Scientist: How does a small helical protein hold a surface that is mostly greasy, yet edged with charged side chains? Too little oil and it has no grip; a misplaced charge and it pays for burying it. The target here is a helix-turn-helix domain protein from Clostridium, and the binder is a 64-residue minibinder.

The target sequence is: MDEKYEGINLGEFLRKLRIDKGKTINSMQNETGISKSYLSKLENNTKDNPSLDILKKLSNYYNIPFQVFQNLCGFNTGLEDGQVKDISELVINLEYLFANIQVDIEFKLLFKNFIIFLENIISSKEAGRAEEFKVLELLDELKCKLDKLSREKII

The starting binder, our first parent sequence, is: DPELSAAMGRDFLRNLFIYLRNSPLFSEESKKRIEKAYEDSKDISFDEVPKFLLKVIREIRENR

This is the structural model for those sequences.
């Protein structure tokens, strides 16, 4: 039973750990190499899907098992039973940041369709060259959308 | 911007692999290969994602 983490999100947990350790965000930047902006966004729930590298650094810094951070990232609301929710529901309901770019619903739907397509290719016995070409086509579409979103945030 | 492209590729692969590793459609062997692929992807820029991802897909399919 995961009562310790019930009702707490990643940002709240990270803020609690930092305060308990007596650290400022500035000192954490110096000690972990994680930027102050990145740390602040994690703690304020503006970024709630940190990279594996970031989770490893936080796990080592706070001496907290890596799986605890995975559970708090919202992918593993059913982790205790080893099952996952419908991937489509997870994709639509999760906030995603890509390189500090907050993606919109249009991108989330494209990404969802991509994930579903990949699941089918990987599990299918009869996927071949046509399916691989489609992967490349979908990746180009996703990249184009991310590039467009990145330009809008800069201006 | 090379730094932005590297961050985009890394975050894209992380977000993708987090979902794939939890998929009920995959065997435990396939999930282990997805975890290994994620570990191998630390410095992949977004321009490199297509080649890397196709390699991972082919490897998983060969060993499922």
């Amino acid at each position: 039973m995961d009562e310790k983490y019930e009702g707490i999100n990643l940002g709240e947990f990270l803020r609690k750990l930092r305060i308990d350790k007596g650290k400022t965000i500035n000192s954490m930047q110096n000690e972990t190499g994680i930027s102050k902006s990145y740390l602040s966004k994690l703690e304020n729930n503006t970024k709630d899907n940190p990279s594996l590298d970031i989770l490893k650094k936080l796990s080592n810094y706070y001496n907290i098992p890596f799986q605890v951070f995975q559970n708090l990232c919202g992918f593993n609301t059913g982790l205790e039973d080893g099952q996952v929710k419908d991937i489509s529901e997870l994709v639509i309901n999760l906030e995603y940041l890509f390189a500090n770019i907050q993606v919109d619903i249009e991108f989330k739907l494209l990404f969802k369709n991509f994930i579903i397509f990949l699941e089918n290719i990987i599990s299918s016995k009869e996927a071949g060259r046509a399916e691989e070409f489609k992967v490349l086509e979908l990746l180009d579409e996703l990249k184009c959308k991310l590039d467009k979103l990145s330009r809008e945030k800069i201006i | 911007d090379p730094e932005l492209s590297a961050a985009m590729g890394r975050d894209f692969l992380r977000n993708l692999f987090i979902y794939l590793r939890n998929s009920p459609l995959f065997s435990e062997e396939s999930k282990k290969r997805i975890e290994k692929a994620y570990e191998d992807s630390k410095d992949i820029s977004f321009d490199e994602v297509p080649k890397f991802l196709l390699k991972v897909i082919r490897e998983i399919r060969e060993n499922r």

Colleague: Binder helices 1 and 3 do most of the touching. On helix 1, Phe12, Leu16 and Tyr19 lie against greasy target residues such as Phe111 and Ile115. On helix 3, Asp47 pairs with target Lys143, and Arg58 with target Glu132. Everything we discuss, structures and binding alike, is computed rather than measured, so experiments could disagree. A candidate replaces the parent sequence only if it is predicted to bind better.

Scientist: The first candidate carries F26Y and L54R. Binder Phe26, in a loop, touches target Glu119 and Ile122. Binder Leu54, on helix 3, packs against target Glu132, Val135 and Leu136. If the parent sequence acquires both edits, which way does binding move?

Colleague: Sharply downward, by the prediction, so the parent sequence stays. The model finds no placement it trusts, so new contacts can't be read. A likely factor is the arginine's charge beside greasy Val135 and Leu136, but the two edits aren't separated.

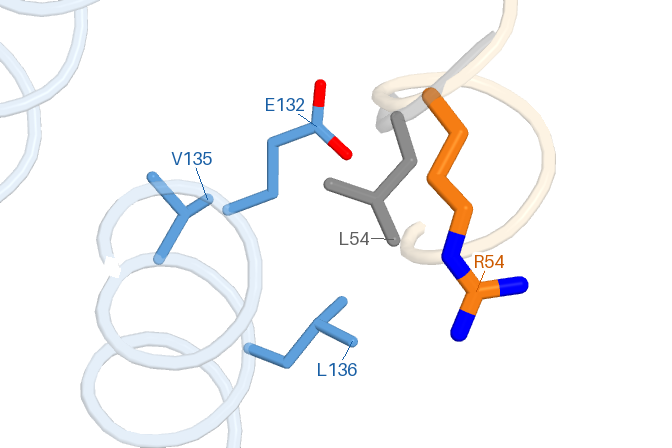
Close-up of L54R, old side chain gray, new one orange, with target Glu132, Val135 and Leu136 in blue. The close-ups each come from a single predicted structure, whose polar contacts are dashed; the text counts only contacts that most of the models share.

Scientist: Next, F12Y with L16W. Binder Phe12 packs on target Phe98, Phe111, Phe114, Leu139 and Leu142; binder Leu16 on target Phe111, Phe114 and Leu118. Predict the outcome for complex formation.

Colleague: Complex formation is predicted to be strongly disfavoured, and the parent sequence is kept. Again there is no reliable placement to inspect. Perhaps a polar hydroxyl and a bulkier ring are both poorly suited to so greasy a region, but which one matters more is open.

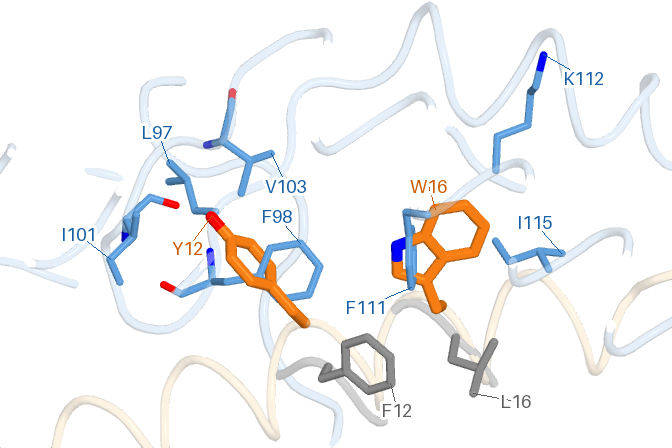
Close-up of F12Y and L16W laid onto the earlier design's pose, with target residues including Leu97, Phe98, Phe111 and Ile115.

Scientist: Now L20A and R58H. Binder Leu20 only grazes target Ile115, Leu118 and Glu119, while binder Arg58 forms a salt bridge with target Glu132. True or false: with these edits, the binder no longer binds as well as the parent sequence?

Colleague: True; it is predicted to bind far less well, and neither edit is kept. The new contacts are unresolved. Alanine gives up greasy bulk, and histidine is a less dependable positive charge for Glu132, so either change could contribute.

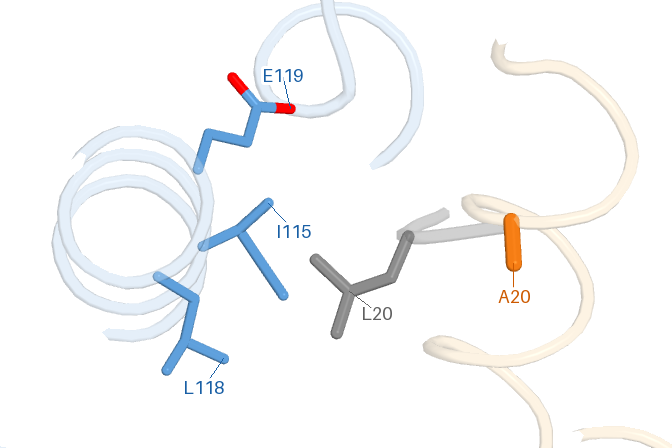
Close-up of L20A, with target Ile115, Leu118 and Glu119.

Scientist: S23K and F26E come next. Binder Ser23, in the loop after helix 1, hydrogen-bonds to target Glu119, and Phe26 touches Glu119 and Ile122. What happens to affinity?

Colleague: Affinity is predicted to fall, so the parent sequence remains. Lys23 does gain salt bridges with target Asp86 and Glu119, but Glu26 has no lasting target contact. A plausible reason is that position 26 trades a greasy ring for a negative charge near Glu119, and the lysine doesn't make up for it.

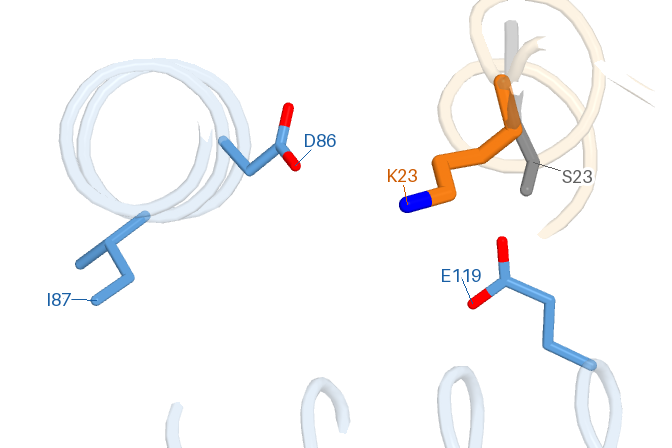
Close-up of S23K, with target Asp86, Ile87 and Glu119.

Scientist: Then R14H and S23D. Binder Arg14 has no steady target contact; Ser23 has its hydrogen bond to target Glu119. What consequence do these edits have for binding?

Colleague: Binding is predicted to become much weaker, and the parent sequence holds. No trustworthy pose emerges. Asp23 would put a negative charge near the negative Glu119, a likely problem, though R14H can't be excluded as a contributor.

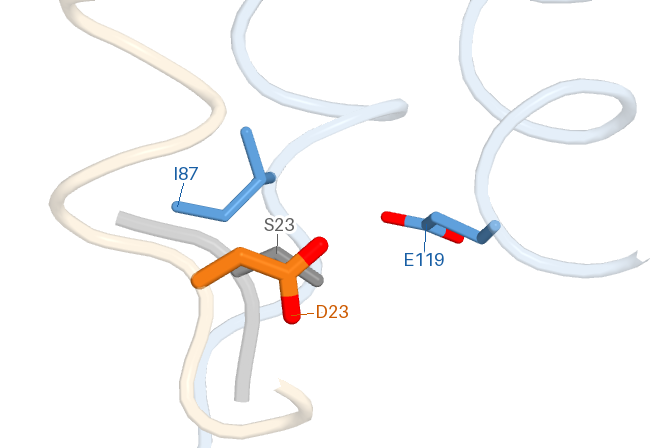
Close-up of S23D, with target Ile87 and Glu119.

Scientist: The next candidate has N22G and S23N. Binder Asn22, on helix 1, touches target Val84, and Ser23 is as before. Which direction would binding move?

Colleague: Probably nowhere; it is predicted to stay about flat, and the parent sequence is retained. Gly22 loses its target contact, while Asn23 keeps the hydrogen bond to Glu119, which may be why little changes. Binder Asn15, Leu25 and Ile57 each lose a contact here, exactly as they do with S23K and F26E, so those losses alone don't explain that weaker result.

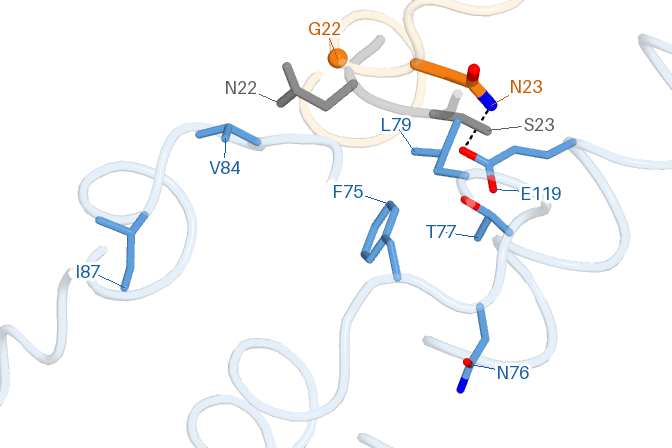
Close-up of S23N and N22G, with target residues including Val84, Ile87 and Glu119.

Scientist: M8F with L20M. Binder Met8 packs on target Leu146, and Leu20 makes its grazing contacts with Ile115, Leu118 and Glu119. Predict the effect on complex formation.

Colleague: It is predicted to be strongly disfavoured; the parent sequence stays. The new contacts can't be read. Both replacements are still greasy, so lost oiliness is an unlikely cause. Size or shape may be at fault, but the contacts don't settle it.

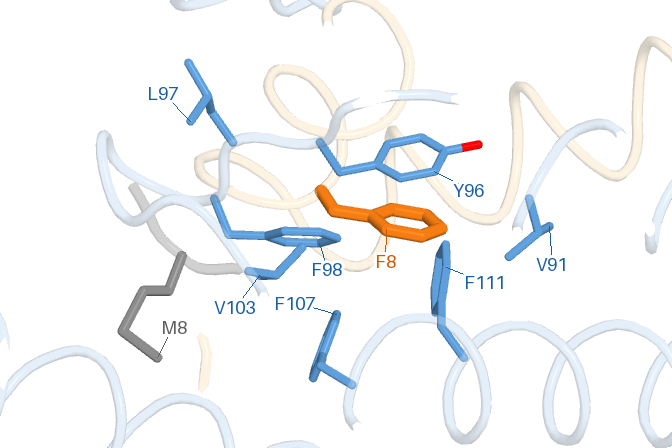
Close-up of M8F laid onto the earlier design's pose, with target residues including Val91, Tyr96, Phe98 and Phe111.

Scientist: Now Y19F and N22Q. Binder Tyr19 packs on target Ile87, Leu90, Val91, Tyr96 and Ile115 and hydrogen-bonds to Tyr96. Asn22 touches Val84. True or false: the binder no longer binds as well as the parent sequence?

Colleague: False; it is predicted to bind better, and both edits are carried forward. Phe19 gives up the hydrogen bond but now reaches target Leu52, Leu94 and Phe111 while keeping Leu90, Val91, Tyr96 and Ile115. Gln22 touches Leu52 and Ile87. Likely, a fully greasy ring suits these neighbours, though the gain belongs to the pair.

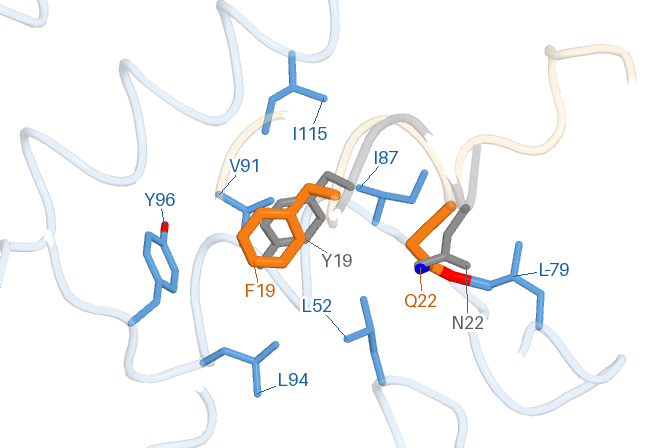
Close-up of Y19F and N22Q, with target residues including Leu52, Ile87, Leu94, Tyr96 and Ile115.

Scientist: From this new parent sequence, F19Y and F46P. Phe19 has the contacts you just listed, and binder Phe46, on helix 3, packs on target Lys143 and Leu146. What happens to affinity?

Colleague: Affinity is predicted to fall steeply, so both phenylalanines stay. There is no dependable pose. Tyr19 was workable in the starting design, so suspicion leans towards Pro46: proline fits poorly inside a helix, and the greasy ring is gone too.

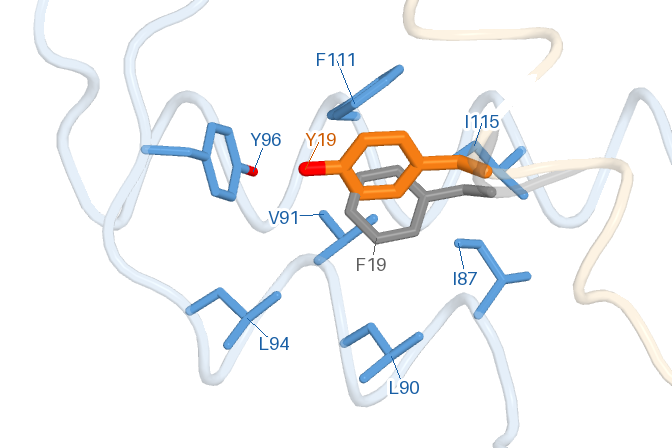
Close-up of F19Y, with target residues including Leu90, Val91, Tyr96, Phe111 and Ile115.

Scientist: F19Y again, this time with L20Y. Leu20 still only brushes target Ile115, Leu118, Glu119 and now Ile122. What consequence for binding?

Colleague: Much weaker binding is predicted, and the parent sequence is unchanged. The new contacts are unresolved. By the same argument, Tyr20 is the likelier burden, being larger and more polar than leucine, but this candidate doesn't isolate it.

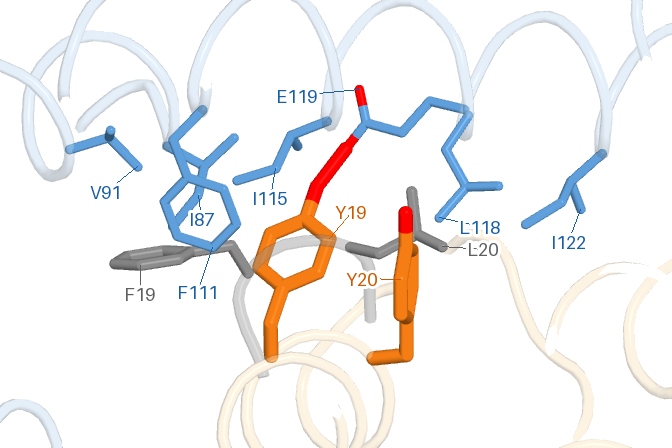
Close-up of F19Y and L20Y, with target residues including Ile87, Phe111, Ile115, Leu118 and Glu119.

Scientist: A7V and I18F, both on helix 1. Binder Ala7 touches target Ala99; binder Ile18 touches target Leu52, Gln70 and Phe75. Which direction would binding move?

Colleague: Upward, by the prediction, and both edits join the parent sequence. Val7 still packs on Ala99, and Phe18 now concentrates on Phe75. Elsewhere, binder Leu16 gains Ile115, and Gln22 exchanges Ile87 for Leu90. An aromatic ring against Phe75 is a reasonable explanation, but A7V may share in the gain.

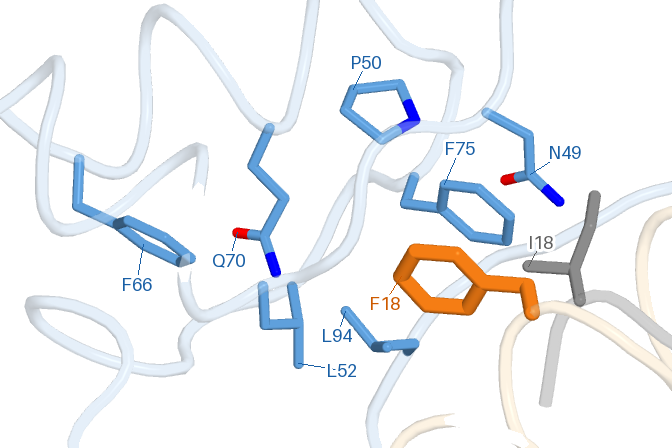
Close-up of I18F, with target residues including Leu52, Phe66, Gln70, Phe75 and Leu94.

Scientist: Now F18Y and R61P. Phe18 packs on target Phe75. Binder Arg61, on helix 3, hydrogen-bonds to the backbone of target Ile121 and Ser124 and packs on Ile122 and Ala127. Predict the outcome for complex formation.

Colleague: Complex formation is predicted to be disfavoured; the parent sequence stays. The whole pose shifts. Tyr18 moves to target Pro65 and Val68, and Pro61 has no steady contact. Losing arginine's hydrogen bonds probably hurts, though F18Y changes at the same time.

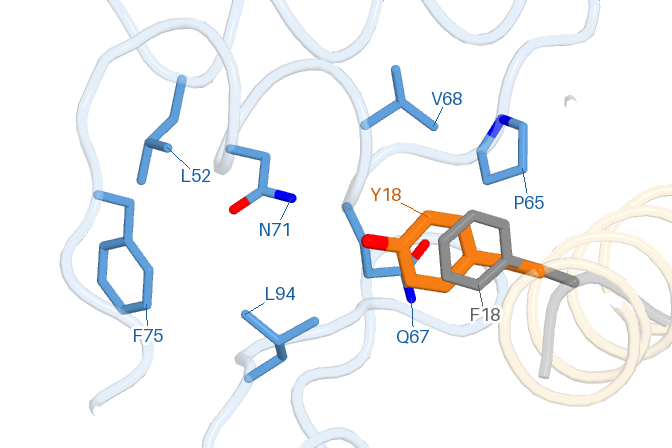
Close-up of F18Y, with target residues including Leu52, Pro65, Val68 and Phe75.

Scientist: Q22N with L25E. Gln22 packs on target Leu90, and binder Leu25, in the loop, on target Glu119. True or false: the binder no longer binds as well as the parent sequence?

Colleague: True; it is predicted to bind less well, so neither edit is adopted. Yet Asn22 gains a hydrogen bond to the backbone of target Leu52 and packs on Ser51 and Leu52. Glu25 still sits against Glu119, and two like charges there are a likely cost.

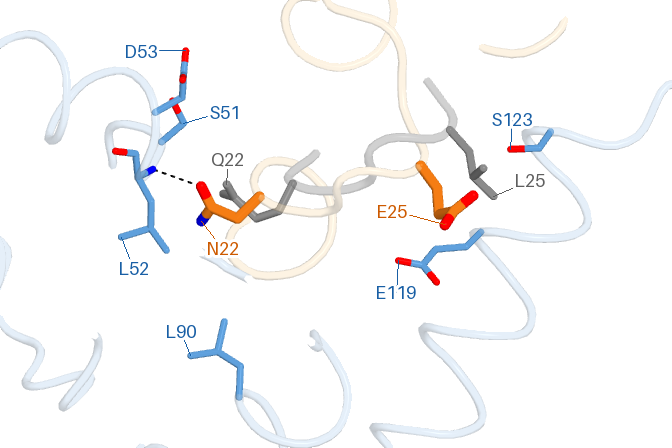
Close-up of Q22N and L25E, with target residues including Ser51, Leu52, Leu90 and Glu119.

Scientist: D11V and S23A. Binder Asp11 packs on target Phe98 and hydrogen-bonds to the backbone of Ala99; Ser23 hydrogen-bonds to Glu119. What happens to affinity?

Colleague: Affinity is predicted to fall sharply, and the parent sequence is kept. Val11 packs on Ala99, and Ala23 still touches Glu119, but neither side chain can hydrogen-bond. Binder Asn15 picks up a bond to the Ala99 backbone, and Leu25's own backbone bonds to Glu119. Those apparently don't compensate for the lost polar contacts.

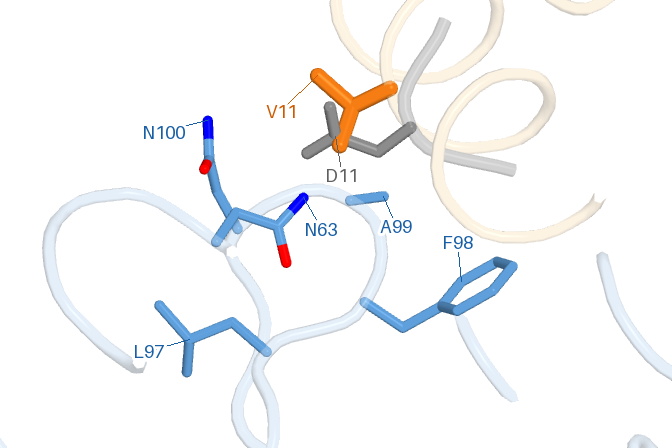
Close-up of D11V, with target residues including Leu97, Phe98, Ala99 and Asn100.

Scientist: F19L and F26Y. Phe19 packs on target Leu90, Val91, Leu94, Tyr96, Phe111 and Ile115; Phe26 on Glu119 and Ile122. What consequence for binding?

Colleague: Weaker binding is predicted, so the parent sequence stands. Leu19 keeps every contact except Leu94, and Tyr26 keeps both of its own. Leucine is smaller and not aromatic, which may cost some packing, but Phe18 also loses Phe75, so the cause isn't pinned down.

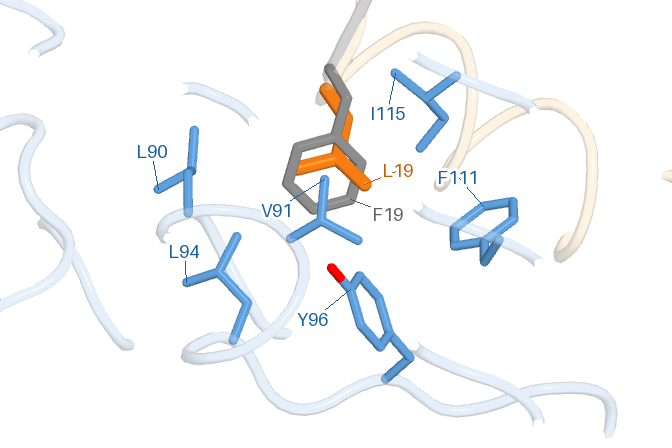
Close-up of F19L, with target Leu90, Val91, Leu94, Tyr96, Phe111 and Ile115.

Scientist: F19K and Q22N. Phe19 has those same six neighbours, and Gln22 packs on Leu90. Which direction would binding move?

Colleague: Steeply downward, by the prediction; the parent sequence is retained. No credible placement appears. A charged lysine among mostly greasy neighbours is the probable main trouble, since Q22N also featured in a candidate with a milder loss.

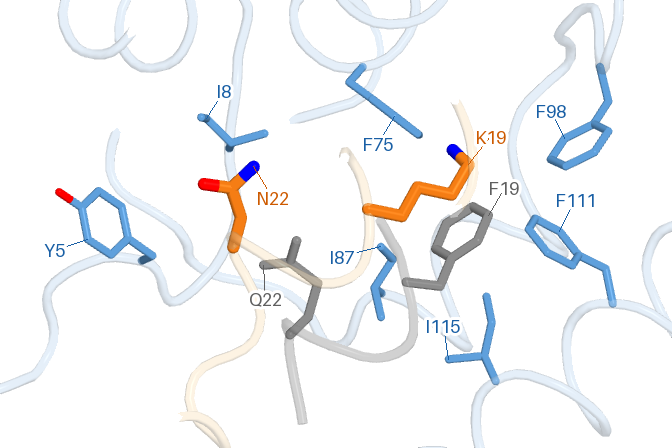
Close-up of F19K and Q22N, with target residues including Phe75, Ile87, Phe98, Phe111 and Ile115.

Scientist: Q22H and E35A. Gln22 packs on target Leu90; binder Glu35, on helix 2, has no steady target contact. Predict the effect on complex formation.

Colleague: It is predicted to be disfavoured, and the parent sequence is unchanged. His22 turns to target Leu79 and Val84, Ala35 touches nothing steadily, and Phe18 swaps Phe75 for Gln67. The contacts don't clearly explain the drop.

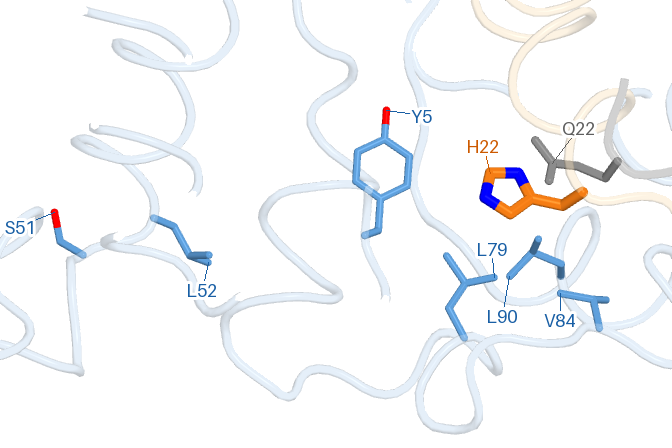
Close-up of Q22H, with target residues including Leu52, Leu79, Val84 and Leu90.

Scientist: So where does the parent sequence end up?

Colleague: The overall best is the candidate that brought in A7V and I18F on top of Y19F and N22Q. It is predicted to bind far better than the starting design.

The final sequence is: DPELSAVMGRDFLRNLFFFLRQSPLFSEESKKRIEKAYEDSKDISFDEVPKFLLKVIREIRENR

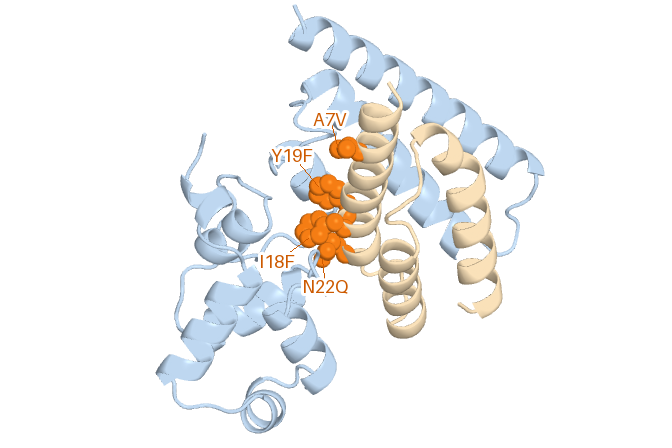
The whole final complex, target pale blue and binder pale orange, with side chains that differ from the start as orange spheres.

Scientist: What does this target want from a binder?

Colleague: The predictions favor a greasy face on helix 1: Phe12, Leu16, Phe18, Phe19 and Leu20. At 19, phenylalanine is in the best design, tyrosine is workable, and the leucine and lysine pairs do worse. At 20, alanine, methionine and tyrosine all appear in pairs that fall sharply, though never alone.

Polar side chains have specific jobs. Asp11 holds the Ala99 backbone, and position 23 seems to want a small, uncharged hydrogen-bonder: serine or asparagine serves, while pairs with lysine, aspartate or alanine lose. At 22, glutamine is in the best design, but its own share is unproven.

On helix 3, they favor keeping Phe46 and Leu54 greasy, and Arg58 and Arg61 basic.

Scientist: And what to avoid?

Colleague: Extra negative charge near target Glu119, since every pair with an acid at 23, 25 or 26 is predicted to do worse. Proline in helix 3 also looks risky, as both pairs containing it lose. And a new contact isn't proof of progress: Lys23 gains salt bridges and Asn22 a hydrogen bond, in candidates that are still predicted to bind less well.